# Nanobody mutations against an antibiotic biosynthesis monooxygenase

The target was an antibiotic biosynthesis monooxygenase from Actinomycetes. Its binding site spanned several β-strands, the helices beside them and nearby loops.

Target sequence: MRVMIWYSVKPELVDQSVELLDAVYKDLEESRPDGLTYETFQLDGTASFVALIETEGDPVAAPHHRLASFQRYRAALNAICTQPPQVAYVNEVGVYRSVPA

Starting nanobody: QVQLQESGGGLVQPGGSLRLSCAASGFTSLGLLMSWVRQAPEKGLEWVSTINIYFDAIYYKDSVKGRFTVSRDNAKNTLYLQMNSLKPEDAAQYYCARVSFFDLASGYVGIDLRGQGTQVTVSS

The two are predicted to dock like this:
């Protein structure tokens, strides 16, 4: 299943939100859970973020949810977002990647 | 195909309590966004509450805050609405809904799927 998440944080707290995410990705690099792809992007020059998450199973049971770093990020995000984070199921309708020669 | 089934409605006196259930059929989970909405006779759908299951965050319409509580049982694939201190204006057909989009400021919900509903009647 694939999920898109988007949100904006208070502009003065952008660096805090990025530090929380950095801790999550460091834990993921160490634990390397199976069946997870998790990409987060900041819209350039803004306080807005988009994440794409792919899981083999139910997104609410995804392995990153058990990380203490993710729980801290999630708890802080609810307080620093300007609106509730949005989430939607998405389907891939196309992809292109260059094949290395 | 996901099917949602509401239950637990009934007749209560003002000040009474009811617990509504919403069960998802089969092996599918609840959606990432689930809402309770209600419809009184001759009125449109009114948003009551939304749970963002991914972030474990719950939002309530102001008029029900402190009286209504949403919870879930992931093992049973079931969402609950505990309604306390019920008022005549709470009487409605209650639906649980899987939603694709939720806006807290307006209370808009983009309903993807909903059940048949369960009736809540409040009368003395």
């Amino acid at each position: 299943m694939r999920v898109m998440i988007w949100y904006s944080v208070k502009p003065e707290l952008v660096d805090q939100s990025v530090e929380l995410l950095d801790a999550v990705y460091k834990d993921l690099e160490e634990s390397r859970p199976d069946g997870l792809t998790y990409e987060t992007f900041q819209l350039d020059g803004t306080a807005s973020f988009v994440a794409l998450i792919e899981t083999e199973g139910d997104p609410v049971a995804a392995p990153h949810h058990r990380l203490a770093s993710f729980q801290r990020y999630r708890a802080a995000l609810n307080a620093i977002c300007t609106q509730p984070p949005q989430v939607a199921y998405v389907n891939e309708v196309g992809v292109y990647r260059s094949v290395p020669a | 195909q996901v099917q949602l089934q509401e239950s637990g409605g009934g007749l209560v006196q003002p000040g009474g309590s009811l617990r509504l259930s919403c069960a998802a059929s089969g092996f599918t989970s609840l959606g990432l966004l689930m809402s309770w909405v209600r419809q009184a006779p001759e009125k449109g759908l009114e948003w009551v509450s939304t749970i963002n299951i991914y972030f474990d965050a719950i939002y309530y319409k102001d008029s029900v805050k402190g009286r209504f509580t949403v919870s879930r049982d992931n093992a049973k694939n079931t969402l609950y609405l505990q309604m306390n201190s019920l008022k005549p204006e709470d009487a409605a057909q209650y639906y649980c809904a899987r939603v694709s989009f939720f806006d807290l400021a307006s209370g808009y919900v983009g309903i993807d799927l909903r059940g048949q509903g369960t009736q809540v009647t409040v009368s003395s």

All structures and outcomes here were model predictions, and none was tested experimentally. Each step mutated the parent sequence, meaning the best nanobody up to that point. Numbering is sequential along each chain, with no antibody scheme applied.

## 1. F101L

Binder F101, in CDR3, rested against target W6. Against the parent sequence, F101L was predicted to bind about equally, so it was not kept. Leucine only grazed target W6 and Q86, suggesting that the lost aromatic contact had contributed little.

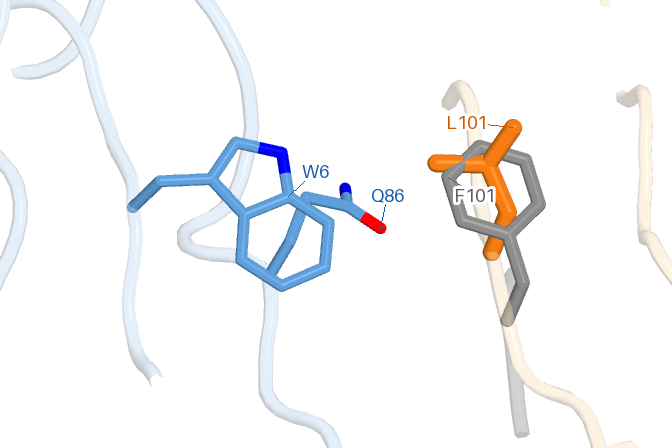
F101L beside target W6 and Q86, with the old side chain gray, the new one orange and target residues blue. Throughout, dashed lines are the polar contacts of just the one model drawn; the discussion ignores those that don't recur across predictions.

## 2. F101T/L104K

F101 lay against target W6, and L104, also in CDR3, against target P84. For this variant, binding was expected to be stronger than the parent's, and it became the parent sequence.

T101 hydrogen-bonded to target Q86, while K104 kept the P84 contact. The pose shifted: binder L32 reached target A88, binder Y54 reached target P59 and V87, and binder S29 lost its hydrogen bond to target D58. A small polar residue may have suited the neighboring glutamine, but neither mutation was tested alone.

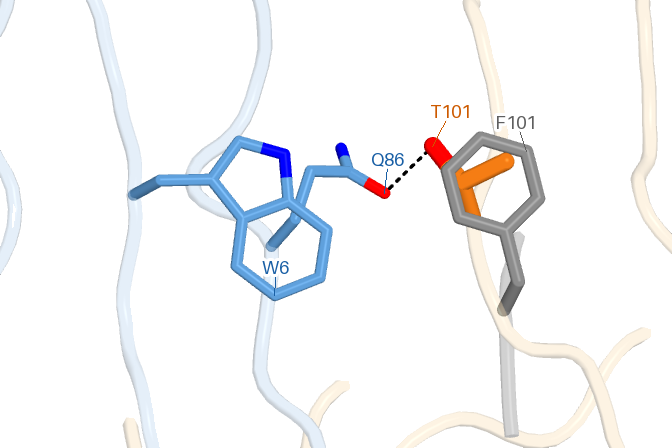
F101T with target W6 and Q86.

## 3. Y54I

Y54, in CDR2, sat among target V3, I5, P59, H65, F70 and V87 and hydrogen-bonded to H64. Y54I was highly unfavorable for predicted binding, and no reliable pose emerged. Isoleucine kept the hydrophobic character, but probably lacked the reach to fill this pocket and had no hydroxyl to offer the histidine.

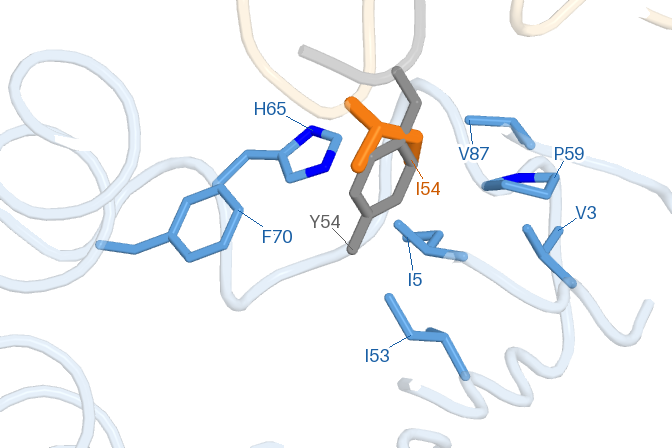
Y54I among target V3, I5, I53, P59, H65, F70 and V87.

## 4. I53Q/T101F/A105Q

Binder I53 touched target V60, T101 hydrogen-bonded to target Q86, and A105 brushed target Q83. Predicted affinity fell sharply. The nanobody could not be placed with confidence, leaving the cause unclear. Making a hydrophobic contact polar and removing the threonine's hydrogen bond could both have contributed.

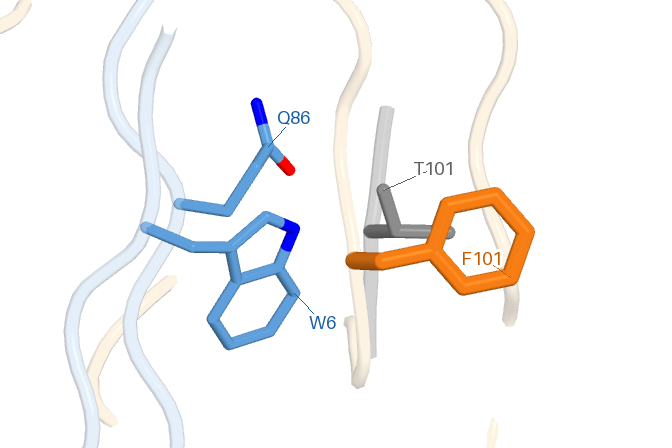
T101F laid onto the parent's pose, beside target W6 and Q86.

## 5. Y54R/T101R

Y54 occupied the pocket around target I5 and F70, and T101 bonded to target Q86. Compared with the parent sequence, modelled binding was far weaker, with no dependable pose. Burying a charge in that largely nonpolar pocket was a plausible cause, although T101R may have added to the loss.

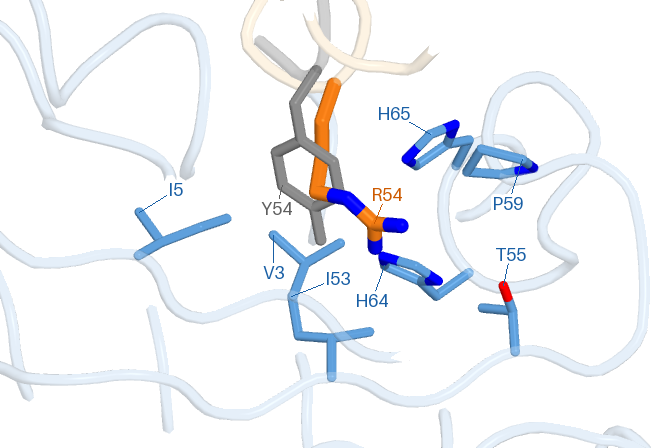
Y54R with nearby target residues, including I5, P59, H64 and H65.

## 6. L32I

L32, in CDR1, lay along target strand residues V87, A88 and Y89. The L32I variant was expected to bind more weakly than the parent. Isoleucine traded A88 for target V60, and binder Y54 lost target P59. Since the two side chains are isomers, the likely issue was shape, with branching nearer the backbone fitting this strand less well.

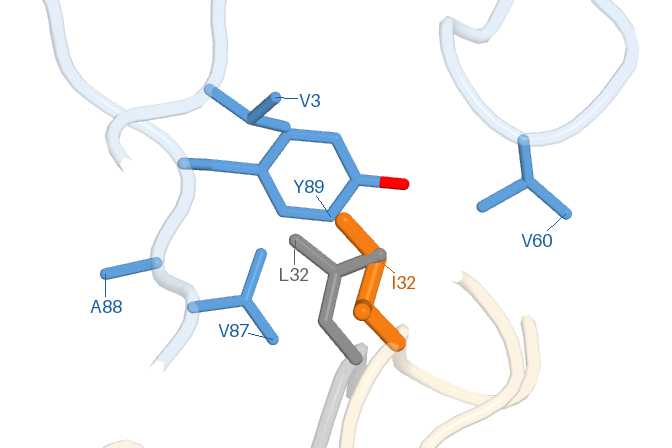
L32I with target V3, V60, V87, A88 and Y89.

## 7. L33Q

The neighboring L33 contacted target V87. L33Q was unfavorable for computed binding. Glutamine gained a hydrogen bond to target Q86, but binder N52 lost its bond to the target P85 backbone. Binder L32 and Y54 also lost target A88 and F70, respectively. The new polar contact apparently did not repay the disruption around it.

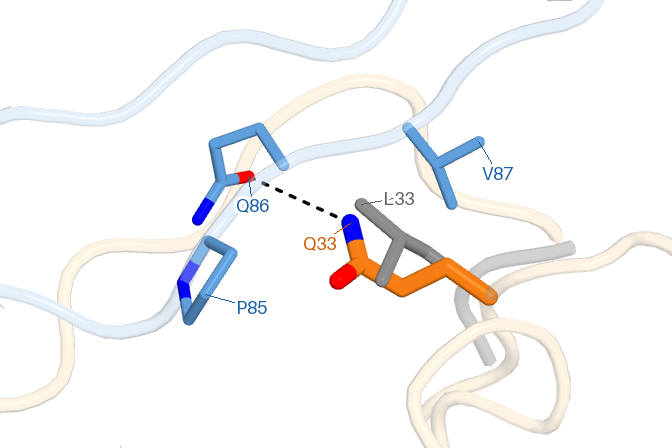
L33Q beside target P85, Q86 and V87.

## 8. A57F/V99A/V109P

A57 in CDR2, and V99 and V109 in CDR3, had no lasting contact with the target. Predicted affinity went up, and all three mutations entered the parent sequence.

F57 settled against target helix residues R74, L77 and N78 and loop residue P85. Binder F55 gained target Y73, while binder T101 lost its bond to target Q86. Covering unused surface with a ring was the likeliest benefit, since A99 and P109 made no steady contacts, but this step could not separate the three.

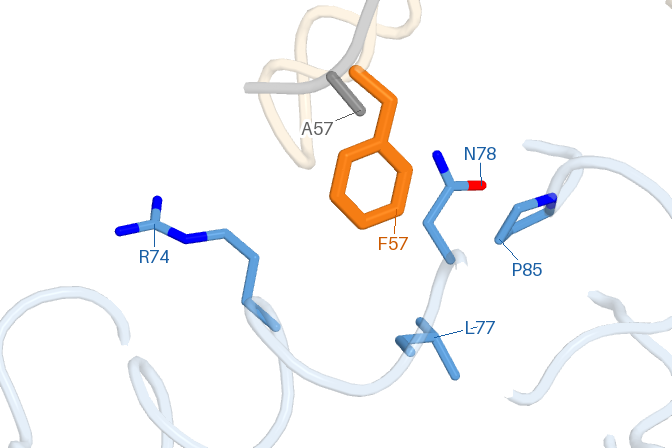
A57F with target R74, L77, N78 and P85.

## 9. S100A

S100, in CDR3, made no consistent target contact. S100A and the parent sequence were roughly equivalent in predicted binding, so serine stayed. Alanine did not engage the target either, and the hydroxyl seemed dispensable.

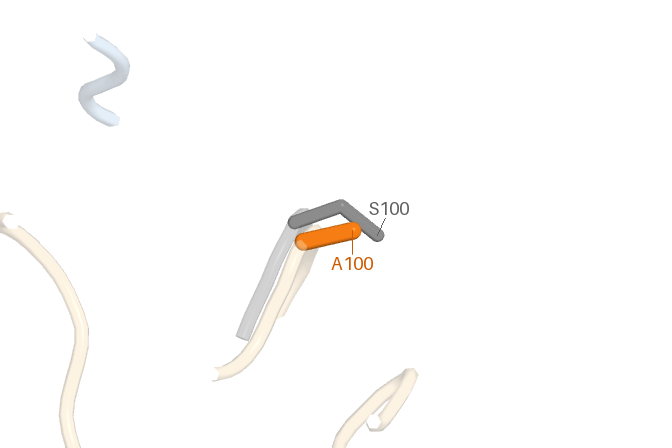
S100A, with no target residue close enough to draw.

## 10. Y54W

In this parent, Y54 contacted target I5, H65, F70 and V87 and hydrogen-bonded to H64. For Y54W, expected binding was weaker than the parent's. Tryptophan stayed in the pocket, against target I5, I53, P59 and H64, but lost the hydrogen bond and the H65, F70 and V87 contacts. A larger aromatic seemed only a partial substitute for tyrosine.

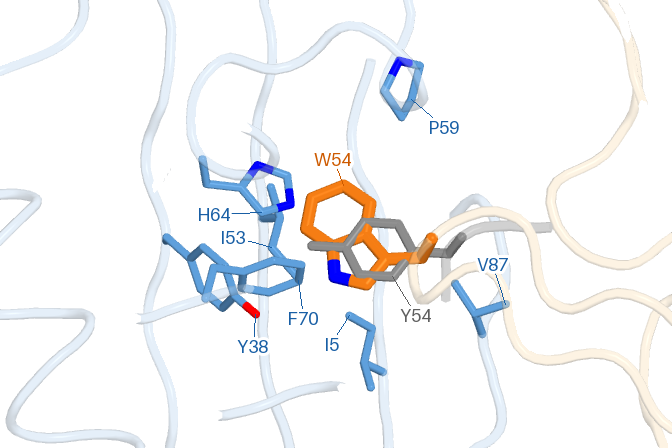
Y54W among target I5, Y38, I53, P59, H64, F70 and V87.

## 11. K104P

K104 leaned on target P84. K104P was predicted to be unfavorable for binding. Proline kept that contact, and binder S29 regained its bond to target D58. However, binder Y54 lost target V87, F55 lost target Y73, and Y59 lost its hydrogen bond to target N78. A constrained CDR3 backbone may have changed how CDR2 was seated.

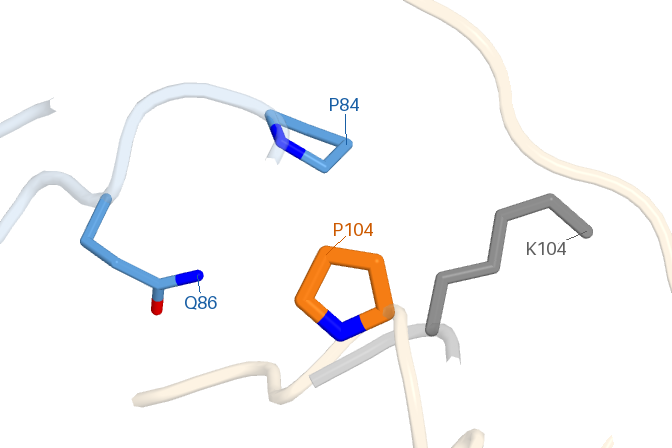
K104P beside target P84 and Q86.

## 12. Y59D/T101D/D103E

Binder Y59, in CDR2, hydrogen-bonded to target N78 and lay against N78 and P84. T101 and D103 lightly touched target Q86 and Q83, respectively. Predicted affinity dropped steeply, and no trustworthy pose remained. Losing the ring and bringing new negative charges against uncharged partners were both possible causes.

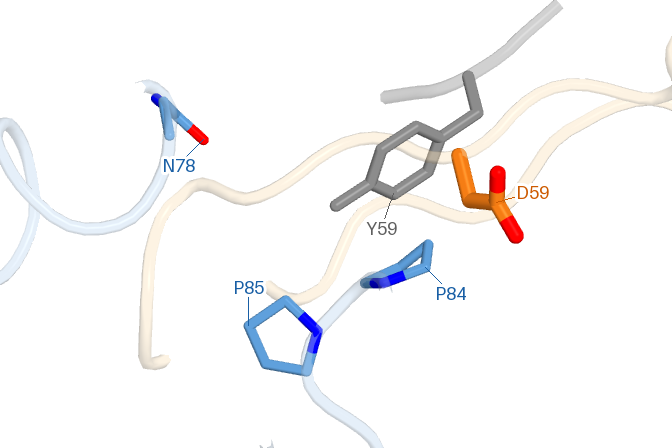
Y59D with target N78, P84 and P85.

## 13. Y54A/A105H

Y54 filled its pocket beside target H64, whereas A105 just reached target Q83. Relative to the parent sequence, computed binding was much weaker, and the placement was uncertain. Emptying the pocket was the likelier cause, given the other Y54 variants, though A105H was not tested alone.

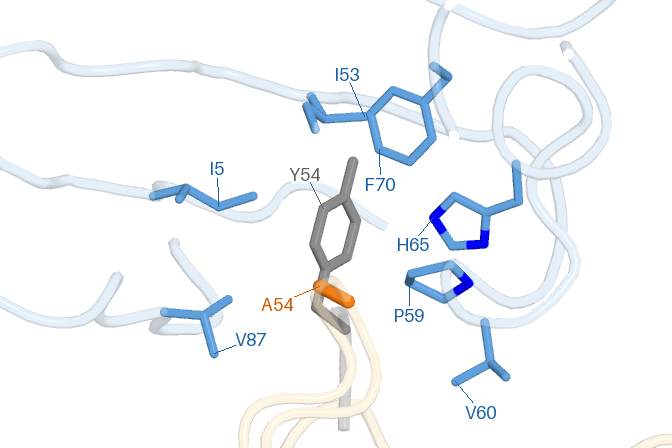
Y54A among target I5, I53, P59, V60, H65, F70 and V87.

## 14. F55T/Y59F

F55, in CDR2, nestled among target I5, F70, Y73, R74, L77 and P85, while Y59 bonded to target N78. This variant was expected to bind far more weakly than the parent and gave no convincing pose. Threonine probably left the space between helix and strand underfilled, while Y59F removed a hydrogen-bonding hydroxyl. Their separate costs were unknown.

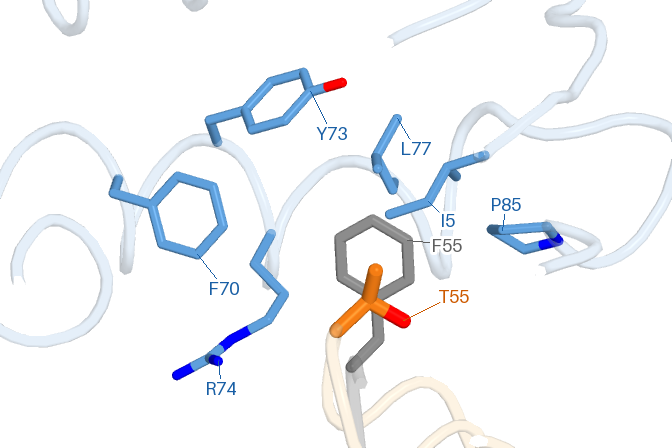
F55T with target I5, F70, Y73, R74, L77 and P85.

## 15. S29D/F55I/F102N

S29, in CDR1, skimmed target Y89, and F55 sat against the target helix. F102, in CDR3, covered target P84 and made a backbone hydrogen bond to target Q86. The combination was strongly unfavorable for modelled binding, with no clear pose. Removing two aromatic rings plausibly cost too much packing, though the new aspartate could also have mattered.

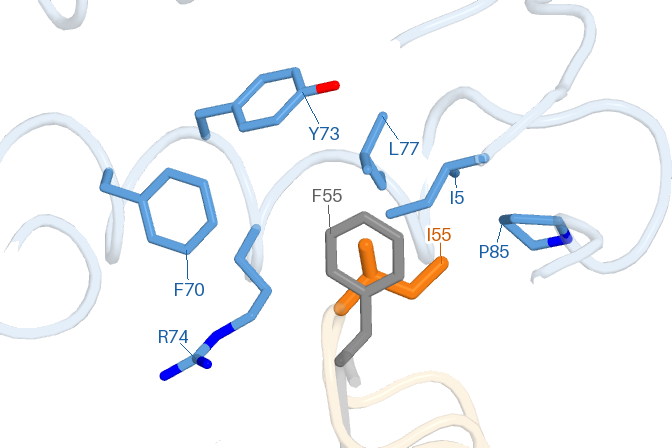
F55I among target I5, F70, Y73, R74, L77 and P85.

## 16. A105K

A105, in CDR3, made only glancing contact with target Q83. Predicted affinity stayed about the same, and alanine was retained. Lysine touched Q83 just as lightly, suggesting a peripheral position with room for a long side chain but little to gain from it.

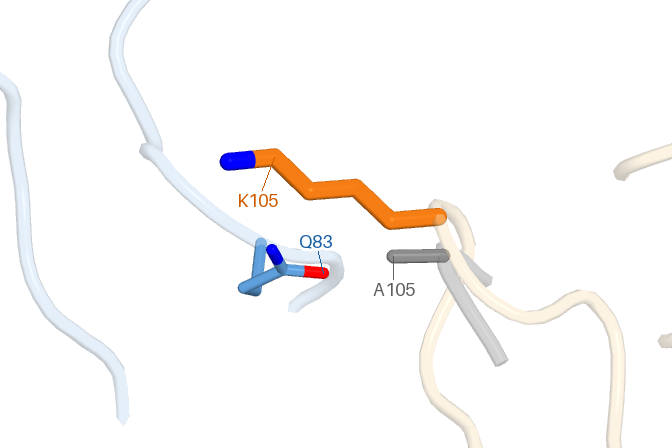
A105K beside target Q83.

## 17. F55L/Y59D

F55 contacted the patch around target F70 and L77, and Y59 met target N78 and P84. Against the parent sequence, predicted binding was far weaker, without a reliable pose. Leucine may have been a poor substitute for the flat ring, but Y59D also appeared in step 12 and might have explained the loss by itself.

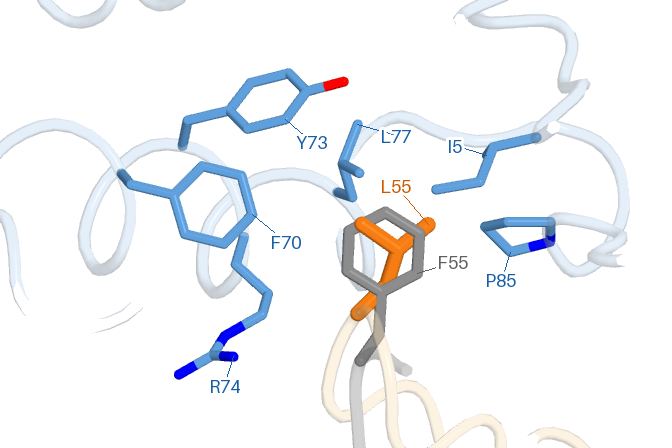
F55L with target I5, F70, Y73, R74, L77 and P85.

## 18. P109V

P109 had no stable target contact, and this mutation restored the starting valine. Binding was expected to be stronger than the parent's, and the variant became the parent sequence.

V109 made no steady contact either, but binder T101 regained its hydrogen bond to target Q86, and binder D103 and the K104 backbone both bonded to target Q83. Valine probably let CDR3 settle more favorably. The gain in step 8 therefore seemed to have come from A57F, V99A or both, despite the proline.

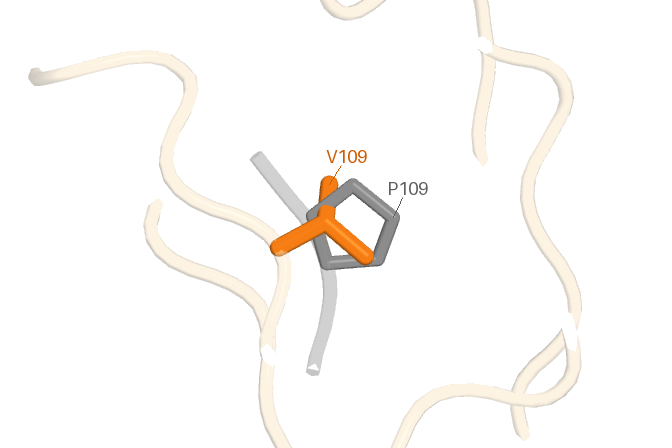
P109V, with no target residue near enough to show.

## 19. S100A

In the new parent, S100 faintly touched target W6. S100A was essentially neutral for predicted binding and was not kept. Alanine made the same marginal contact, again suggesting little role for the hydroxyl.

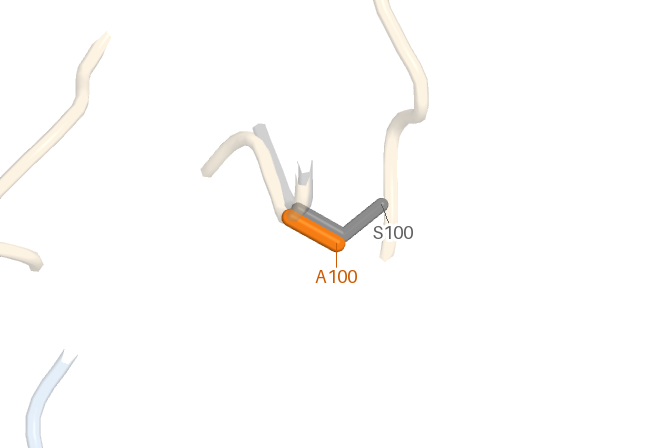
S100A, with no target residue within drawing range.

## What this target wants from a binder

The best design came from step 18 and carried A57F/V99A/F101T/L104K. Its predicted binding was far better than the starting nanobody's, although confidence in the modelled interface was only moderate.

Final nanobody: QVQLQESGGGLVQPGGSLRLSCAASGFTSLGLLMSWVRQAPEKGLEWVSTINIYFDFIYYKDSVKGRFTVSRDNAKNTLYLQMNSLKPEDAAQYYCARASTFDKASGYVGIDLRGQGTQVTVSS

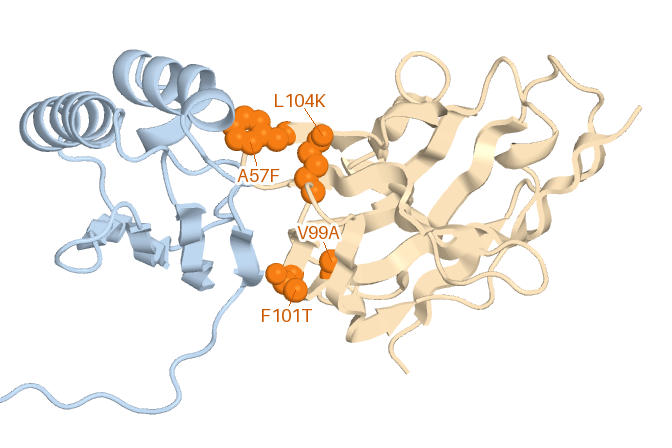
The final complex, with the target pale blue, the binder pale orange and the A57F/V99A/F101T/L104K side chains as orange spheres.

The predictions favored an aromatic CDR2. Position 54 gave the clearest evidence: tyrosine fitted against target I5, P59 and V87 while hydrogen-bonding to H64 and H65. Binder F55 and F57 covered the surface around target L77 and P85, and binder Y59 bridged target N78 and P84, though these three positions were only changed alongside others. Binder N52 added a hydrogen bond to the target P85 backbone.

Around that core, the models preferred leucine at binder positions 32 and 33. They also favored a CDR3 that paired polar groups with the target's glutamines, T101 with Q86 and D103 with Q83. Binder F102 and K104 added backbone hydrogen bonds and lay against target P84.

The predictions argued against replacing Y54, against combinations that stripped rings from binder positions 55, 59 or 102, and against proline at 104 or 109, even where it removed no contact of its own.